Target, a WYL domain-containing protein from Pseudomonadota: MWSDEQKFEVVIKVTNVVAEYFQRRDLIVGQVIEKELIDGGLIISSKVSHKNEILPVVQYWLPHLRIISPENLQQELEAKMKKYLGI

Starting nanobody (VHH): QVQLVESGGGLVQAGGSLRLSCAASGSISSDNRMGWYRQAPGKQRELVAAINTRGRIVYADSVKGRFTISRDNAKNTVYLQMNSLKPGDTAVYYCNLMDFTTTDVETYWGQGTQVTVSS

Structure prediction before any mutation:
């Protein structure tokens, strides 16, 4: 069996507004629910080979998904949004 | 404030073993996940193994069967037994804590400990 390309973990907070969608099906590759928060939100994780496996999903669900780790991916996403808004 | 202190890294020949330890101190919730990530030069940091306070364990495919994670919940200390080490296991190993609060998660990282596996 061949070893896959190196993967890294992404940890995402999902607000309670959209949490039900993530509980009903895997909307992110290899989705793992790490914690169901008391307000109904979720902490989820995923292993990805490239940021393009995760950023489109996070962008689709904005503002209800936030990247907790790696922090530089959240910073990259925020920079793109600021550029789009001209601020 | 939470601090993570790693120990147990070093230089070892291929086929050898090392045991990493990480102690978390500070105000920590009773519901958390501790684990180990590693990063080799020029590569992304990857999850090696993690264990939560309820005993759920996950391993990277590349280490399954060779590495064993365990924890002492009373001491908030996580251990990684690394057997059958290969040169490809060479990396800086970082302890990680995900502390689940009531409505959020706080993440903490150790300073890292070098593991070098010589052929």
């Amino acid at each position: 069996m061949w070893s896959d390309e190196q993967k890294f973990e992404v940890v995402i907070k999902v607000t309670n507004v959209v949490a039900e969608y993530f509980q009903r099906r895997d909307l992110i590759v290899g989705q793992v629910i790490e914690k169901e928060l008391i307000d109904g939100g979720l902490i989820i994780s995923s292993k990805v080979s490239h940021k393009n496996e995760i950023l489109p999903v996070v962008q689709y669900w904005l503002p209800h998904l936030r990247i907790i780790s790696p922090e530089n991916l959240q910073q990259e996403l925020e920079a793109k949004m600021k550029k789009y808004l001209g601020i | 404030q939470v601090q993570l202190v790693e120990s147990g890294g070093g230089l070892v020949q291929a086929g050898g073993s090392l045991r990493l330890s990480c102690a978390a101190s500070g105000s920590i919730s009773s519901d958390n996940r501790m684990g180990w990530y590693r990063q080799a030069p020029g590569k992304q940091r990857e999850l090696v193994a993690a264990i939560n306070t309820r005993g759920r364990i996950v391993y990277a495919d590349s280490v399954k069967g060779r590495f064993t994670i365990s924890r002492d919940n009373a001491k908030n200390t996580v251990y990684l037994q690394m057997n059958s080490l290969k040169p490809g296991d060479t990396a800086v190993y970082y302890c990680n804590l995900m502390d689940f609060t009531t409505t959020d998660v706080e993440t903490y990282w150790g300073q890292g400990t070098q593991v070098t596996v010589s052929s």

The site lies mostly on the target's strands, which present acidic E9 and E34, basic K13 and K35, and nonpolar V11, I43 and I68, with I38 and D39 in an adjoining loop. The binder's CDR3 runs across the nonpolar residues and reaches that loop, CDR1 and CDR2 offer charged side chains, and the framework meets target Q6, F8 and E9. Numbering is sequential along each chain, with no antibody scheme applied. All structures and binding changes here are computed predictions, unconfirmed by measurement.

Trial 1 makes two CDR3 substitutions, T to A at position 101 and T to V at position 103, and is predicted to impair binding severely. T101 only grazes target L37, while T103 rests on target D39 and forms a backbone hydrogen bond with target K13. The variant has no reliable pose. Both substitutions remove a hydroxyl, but their effects cannot be separated, and the starting design remains the current lead.

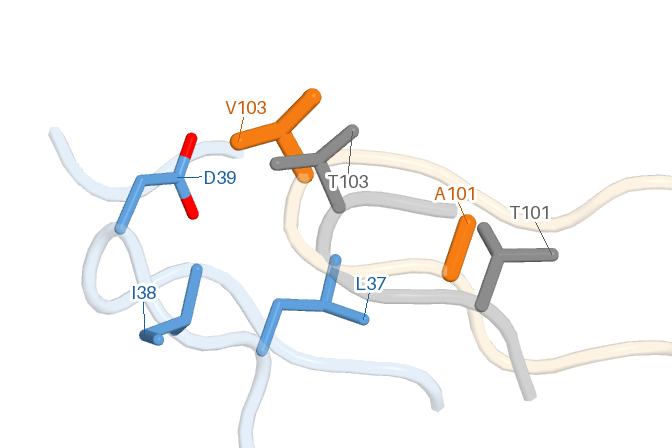
Positions 101 (T to A) and 103 (T to V) near target L37, I38 and D39, with old side chains gray, new ones orange and target residues blue. The close-ups each come from a single predicted structure, whose polar contacts are dashed; the description keeps to bonds found in a majority of the models.

Trial 2 combines R to F at position 33 in CDR1 with V to R at position 58 in CDR2. The result is a poorer predicted binder and is dropped. R33 forms salt bridges with target E9 and E34, whereas F33 hardly reaches E34. R58 takes over both bridges and hydrogen-bonds to target S45, but the pose shifts. Despite new contacts with target K47 and N72, binder Y37 loses its hold on E9 and binder D31 its packing on K35.

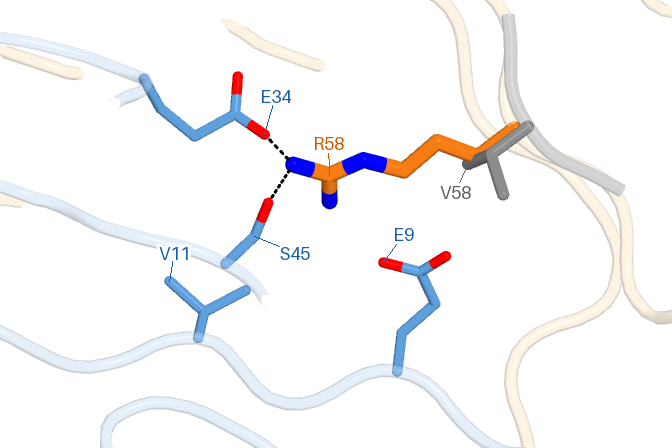
V to R at position 58 near target E9, V11, E34 and S45, with the old binder laid onto the new pose.

In trial 3, R to G at position 33, the predicted effect is strongly negative. Glycine has no side chain to pair with target E9 and E34, and no dependable pose emerges, suggesting that the arginine anchors the complex. R33 stays.

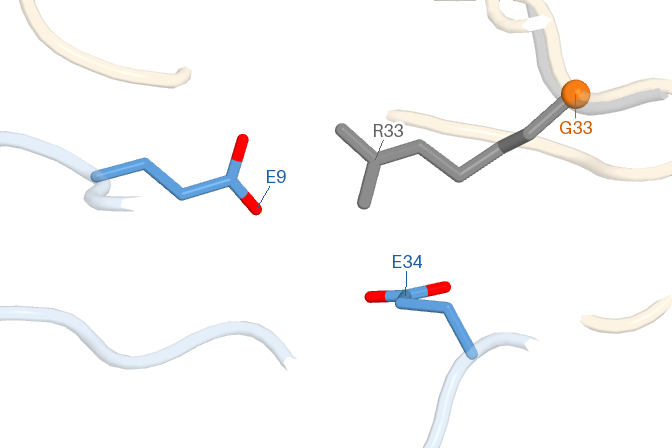
R to G at position 33 beside target E9 and E34, with the variant laid onto the earlier pose.

Trial 4, F to L at position 100 in CDR3, is expected to give a much weaker binder. F100 lies against target E34, K35 and I43, and with leucine the placement becomes uncertain. A broad ring probably covers I43 and the aliphatic stems of the charged residues better than a smaller, branched group. F100 is retained.

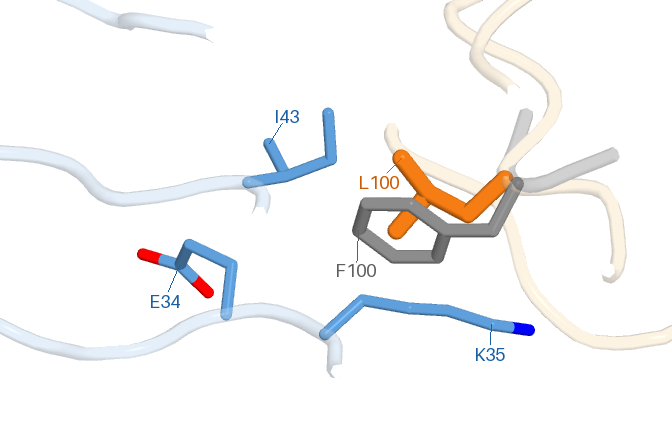
F to L at position 100 near target E34, K35 and I43.

Trial 5 pairs R to K at position 56 in CDR2 with T to S at position 103, and is predicted to improve binding. K56 gives up the arginine's salt bridge with target E34 and just brushes target V32, while S103 keeps the threonine's contacts. Binder T102 gains a backbone hydrogen bond with target D39, but binder D104 loses target K13 and binder E46 loses target Q6. With so much lost, the contacts do not readily explain the gain. Both substitutions enter the current lead.

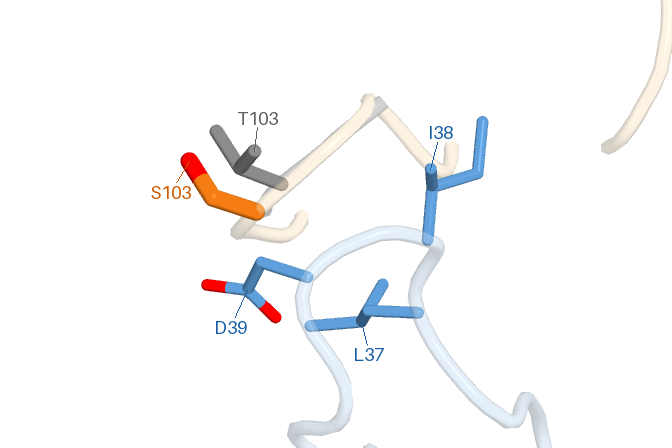
T to S at position 103 near target L37, I38 and D39.

Trial 6 introduces R to Y at position 54 in CDR2 and M to K at position 98 in CDR3, giving a far poorer predicted binder. R54 sits near the like charge of target K35, and M98 packs against target V11 and E34. The variant cannot be placed with confidence. A charge beside V11 may cost more than relieving the repulsion gains, though neither substitution is tested alone. Both are discarded.

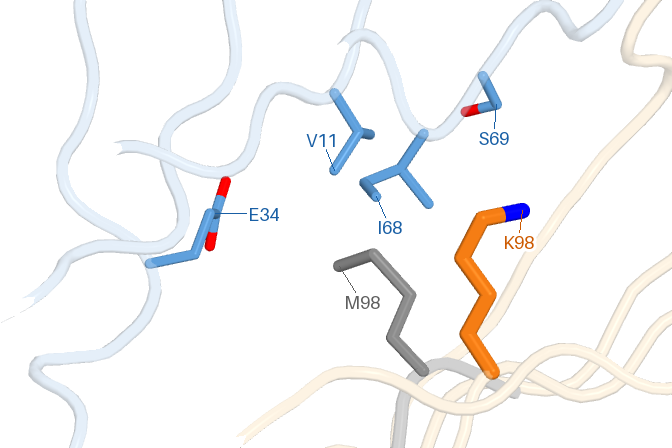
M to K at position 98 near target V11, E34, I68 and S69.

For trial 7, T to I at position 107 in CDR3, the predicted effect is positive. Threonine scarcely meets target I68, but isoleucine packs against both I68 and V11, plausibly because a larger, nonpolar side chain suits this hydrophobic patch. Binder D104 also regains its salt bridge with target K13, while binder M98 loses contact with E34. I107 joins the current lead.

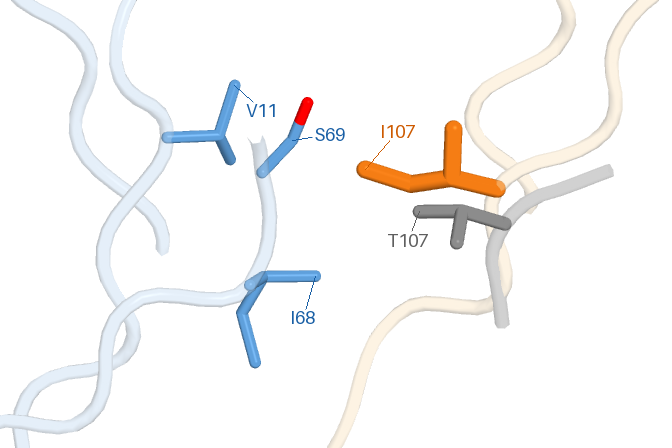
T to I at position 107 near target V11, I68 and S69.

Trial 8 makes T to I at position 102 in CDR3 and I to V at position 107, leaving predicted binding about the same. I102 preserves the packing on target I38 and the backbone hydrogen bonds with I38 and D39, which need no particular side chain. The shorter V107 keeps target I68 but loses V11. Elsewhere, the bridge to target K13 goes, while contacts with target Q6 and E34 appear. The current lead is unchanged.

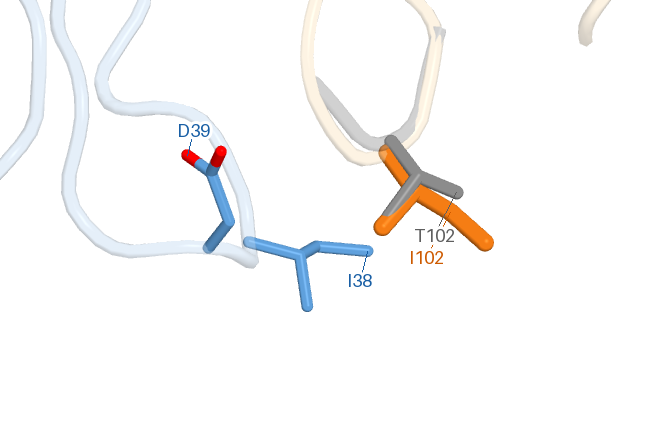
T to I at position 102 beside target I38 and D39.

Trial 9, T to D at position 102 with I to T at position 107, is expected to yield a weaker binder. D102 keeps its contacts with target I38 but loses the backbone bond to D39, and T107 gives up most of the packing on the hydrophobic patch. Undoing the gain of trial 7 may be explanation enough, although an acid near target D39 could contribute. Neither substitution is kept.

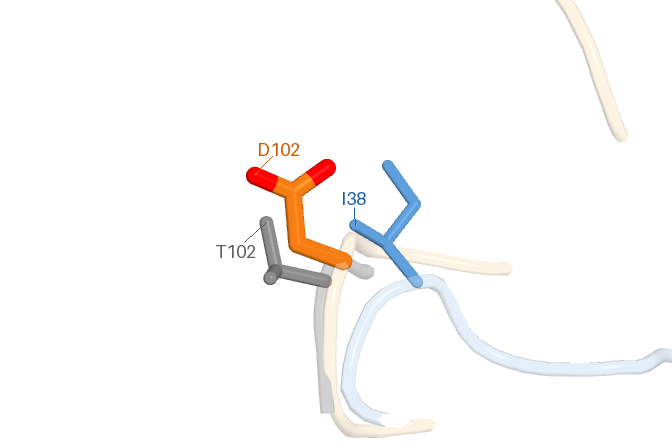
T to D at position 102 beside target I38.

Trial 10 changes D to I at position 104 and V to I at position 105, both in CDR3, and the predicted effect is sharply negative. D104 pairs with target K13, and V105 sits against target I43 and I68. The variant finds no convincing pose. Lost charge pairing or crowding at position 105 could be responsible, and the current lead stands.

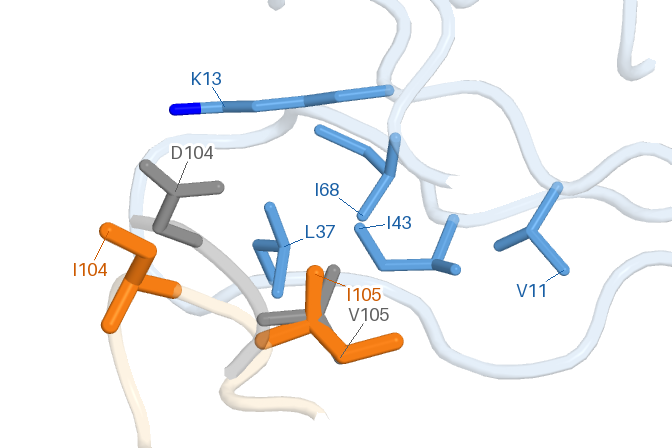
D to I at position 104 and V to I at position 105 near target V11, K13, L37, I43 and I68.

Trial 11 combines T to G at position 102 with S to T at position 103 and produces a better predicted binder. G102 keeps the backbone hydrogen bond with target I38 but sheds the packing there and the bond to D39. The restored T103 makes the same contacts as serine, and binder M98 returns to target E34. Glycine's flexibility may let the loop settle more comfortably, but credit belongs to the pair, which is carried into the current lead.

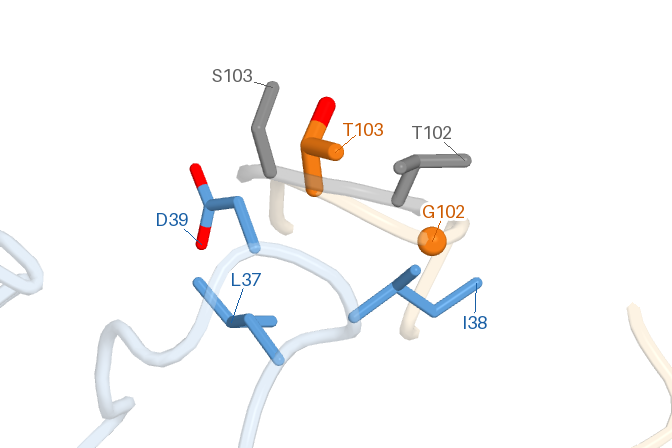
T to G at position 102 and S to T at position 103 near target L37, I38 and D39.

Trial 12, R to L at position 33, is predicted to impair binding greatly. Leucine offers bulk but no charge or hydrogen-bond donor for target E9 and E34, and no trustworthy pose results. The arginine is kept.

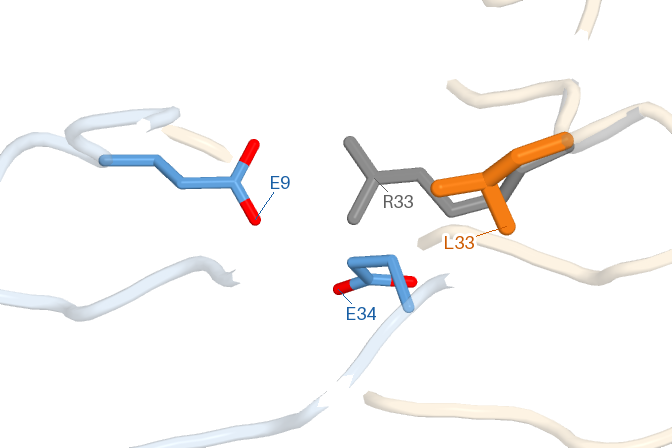
R to L at position 33 beside target E9 and E34, with the variant laid onto the earlier pose.

With trial 13, F to V at position 100, the design is expected to be a far weaker binder. Valine is even smaller than leucine and presumably cannot span target E34, K35 and I43. The pose is again unresolved, and F100 stays.

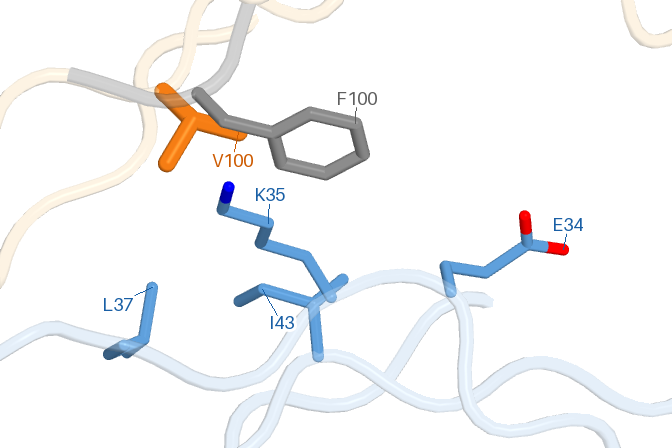
F to V at position 100 near target E34, K35, L37 and I43.

Trial 14 pairs M to I at position 98 with D to Y at position 104, for a much poorer predicted binder. I98 only skims target V11 and no longer packs on E34, perhaps lacking methionine's flexible reach. Y104 trades the salt bridge with target K13 for a glancing contact with L37. The pair is dropped.

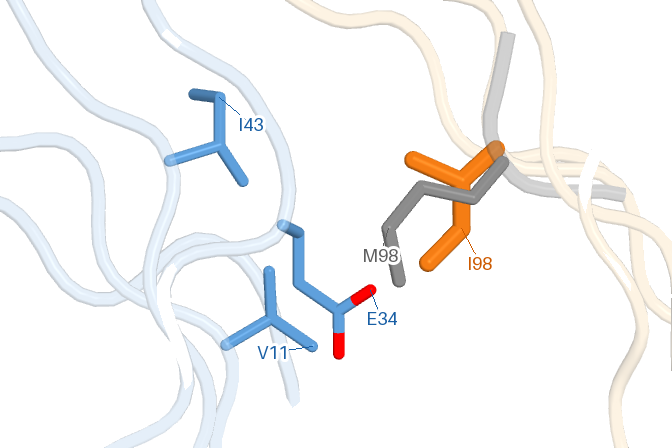
M to I at position 98 near target V11, E34 and I43.

In trial 15, M to N at position 98 and D to Q at position 104, the predicted effect is heavily negative. Asparagine is short and polar for a place against target V11, and glutamine cannot form a salt bridge with target K13. No reliable pose remains to show which matters more, and neither is adopted.

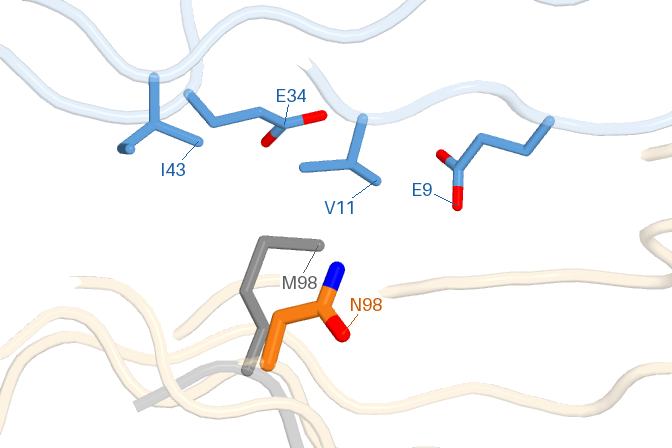
M to N at position 98 near target E9, V11, E34 and I43.

Trial 16, F to D at position 100, is predicted to impair binding drastically. Aspartate might pair with target K35, but it removes the ring from I43 and brings a negative charge near E34. The complex is no longer modelled with confidence, and the substitution is set aside.

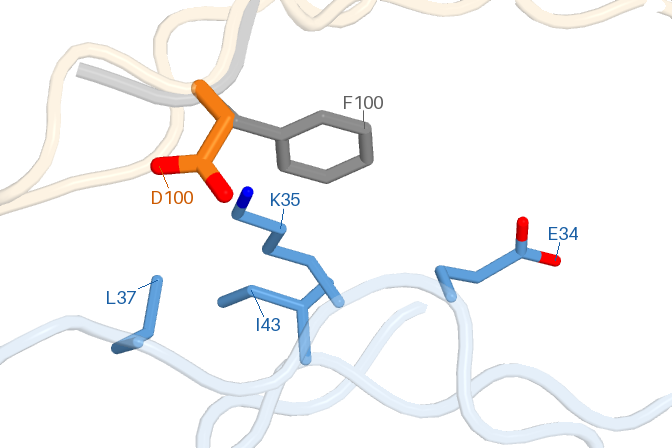
F to D at position 100 near target E34, K35, L37 and I43, with the variant laid onto the earlier pose.

Trial 17 combines R to L at position 33 with T to S at position 103 and is expected to give a much weaker binder. The bridges to target E9 and E34 are removed, and the pose is uncertain. L33 does comparable damage alone, while S103 appears in earlier leads, so leucine is the likely cause. The current lead holds.

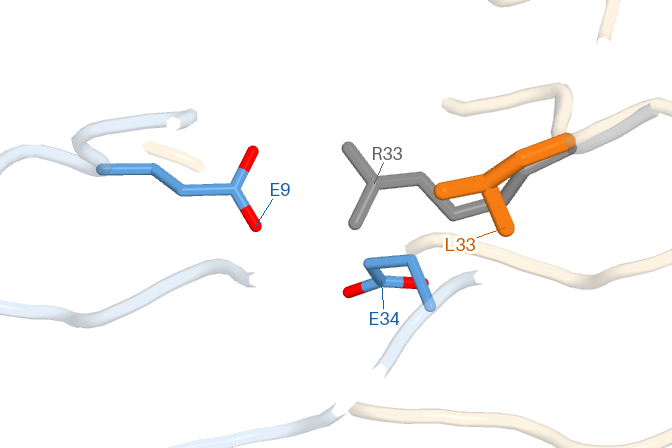
R to L at position 33 beside target E9 and E34, with the variant laid onto the earlier pose.

Trial 18, R to K at position 33, gives a far poorer predicted binder. Lysine keeps both salt bridges with target E9 and E34, and binder D104 even adds packing on K13, so the contacts do not account for the loss. Arginine's flat guanidinium group may engage two carboxylates better than a single amino group can. R33 remains.

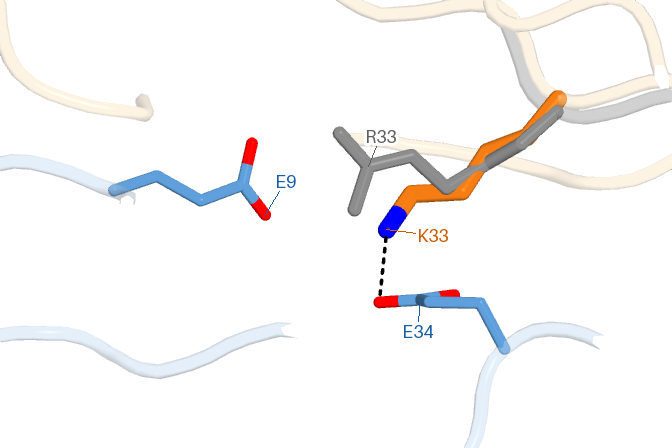
R to K at position 33 beside target E9 and E34.

The best design overall comes from trial 11. It carries R to K at position 56, T to G at position 102 and T to I at position 107, has a confidently modelled interface, and is expected to be a much stronger binder than the starting nanobody.

Final sequence: QVQLVESGGGLVQAGGSLRLSCAASGSISSDNRMGWYRQAPGKQRELVAAINTRGKIVYADSVKGRFTISRDNAKNTVYLQMNSLKPGDTAVYYCNLMDFTGTDVEIYWGQGTQVTVSS

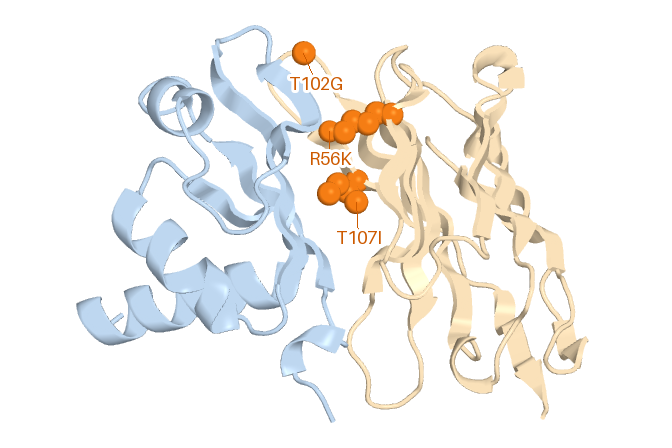
The final complex, with the target pale blue, the binder pale orange and side chains that differ from the start as orange spheres.

Against this target, the predictions favor two binder anchors: arginine at position 33 for target E9 and E34, and phenylalanine at position 100 over target E34, K35 and I43. Even lysine at the first or leucine at the second is predicted to be very costly. They also favor isoleucine over threonine at position 107, against target V11 and I68. Binder M98, D104 and V105 are best retained, though they are changed only in pairs, and the bridge from D104 to target K13 comes and goes among well-performing designs. Position 102 works through its backbone bond to target I38 and accepts glycine, threonine or isoleucine, while position 103 accepts threonine or serine and position 56 need not bridge to E34. The changes to avoid are replacing R33, shrinking F100 and placing polar or charged side chains against the patch formed by target V11, I43 and I68.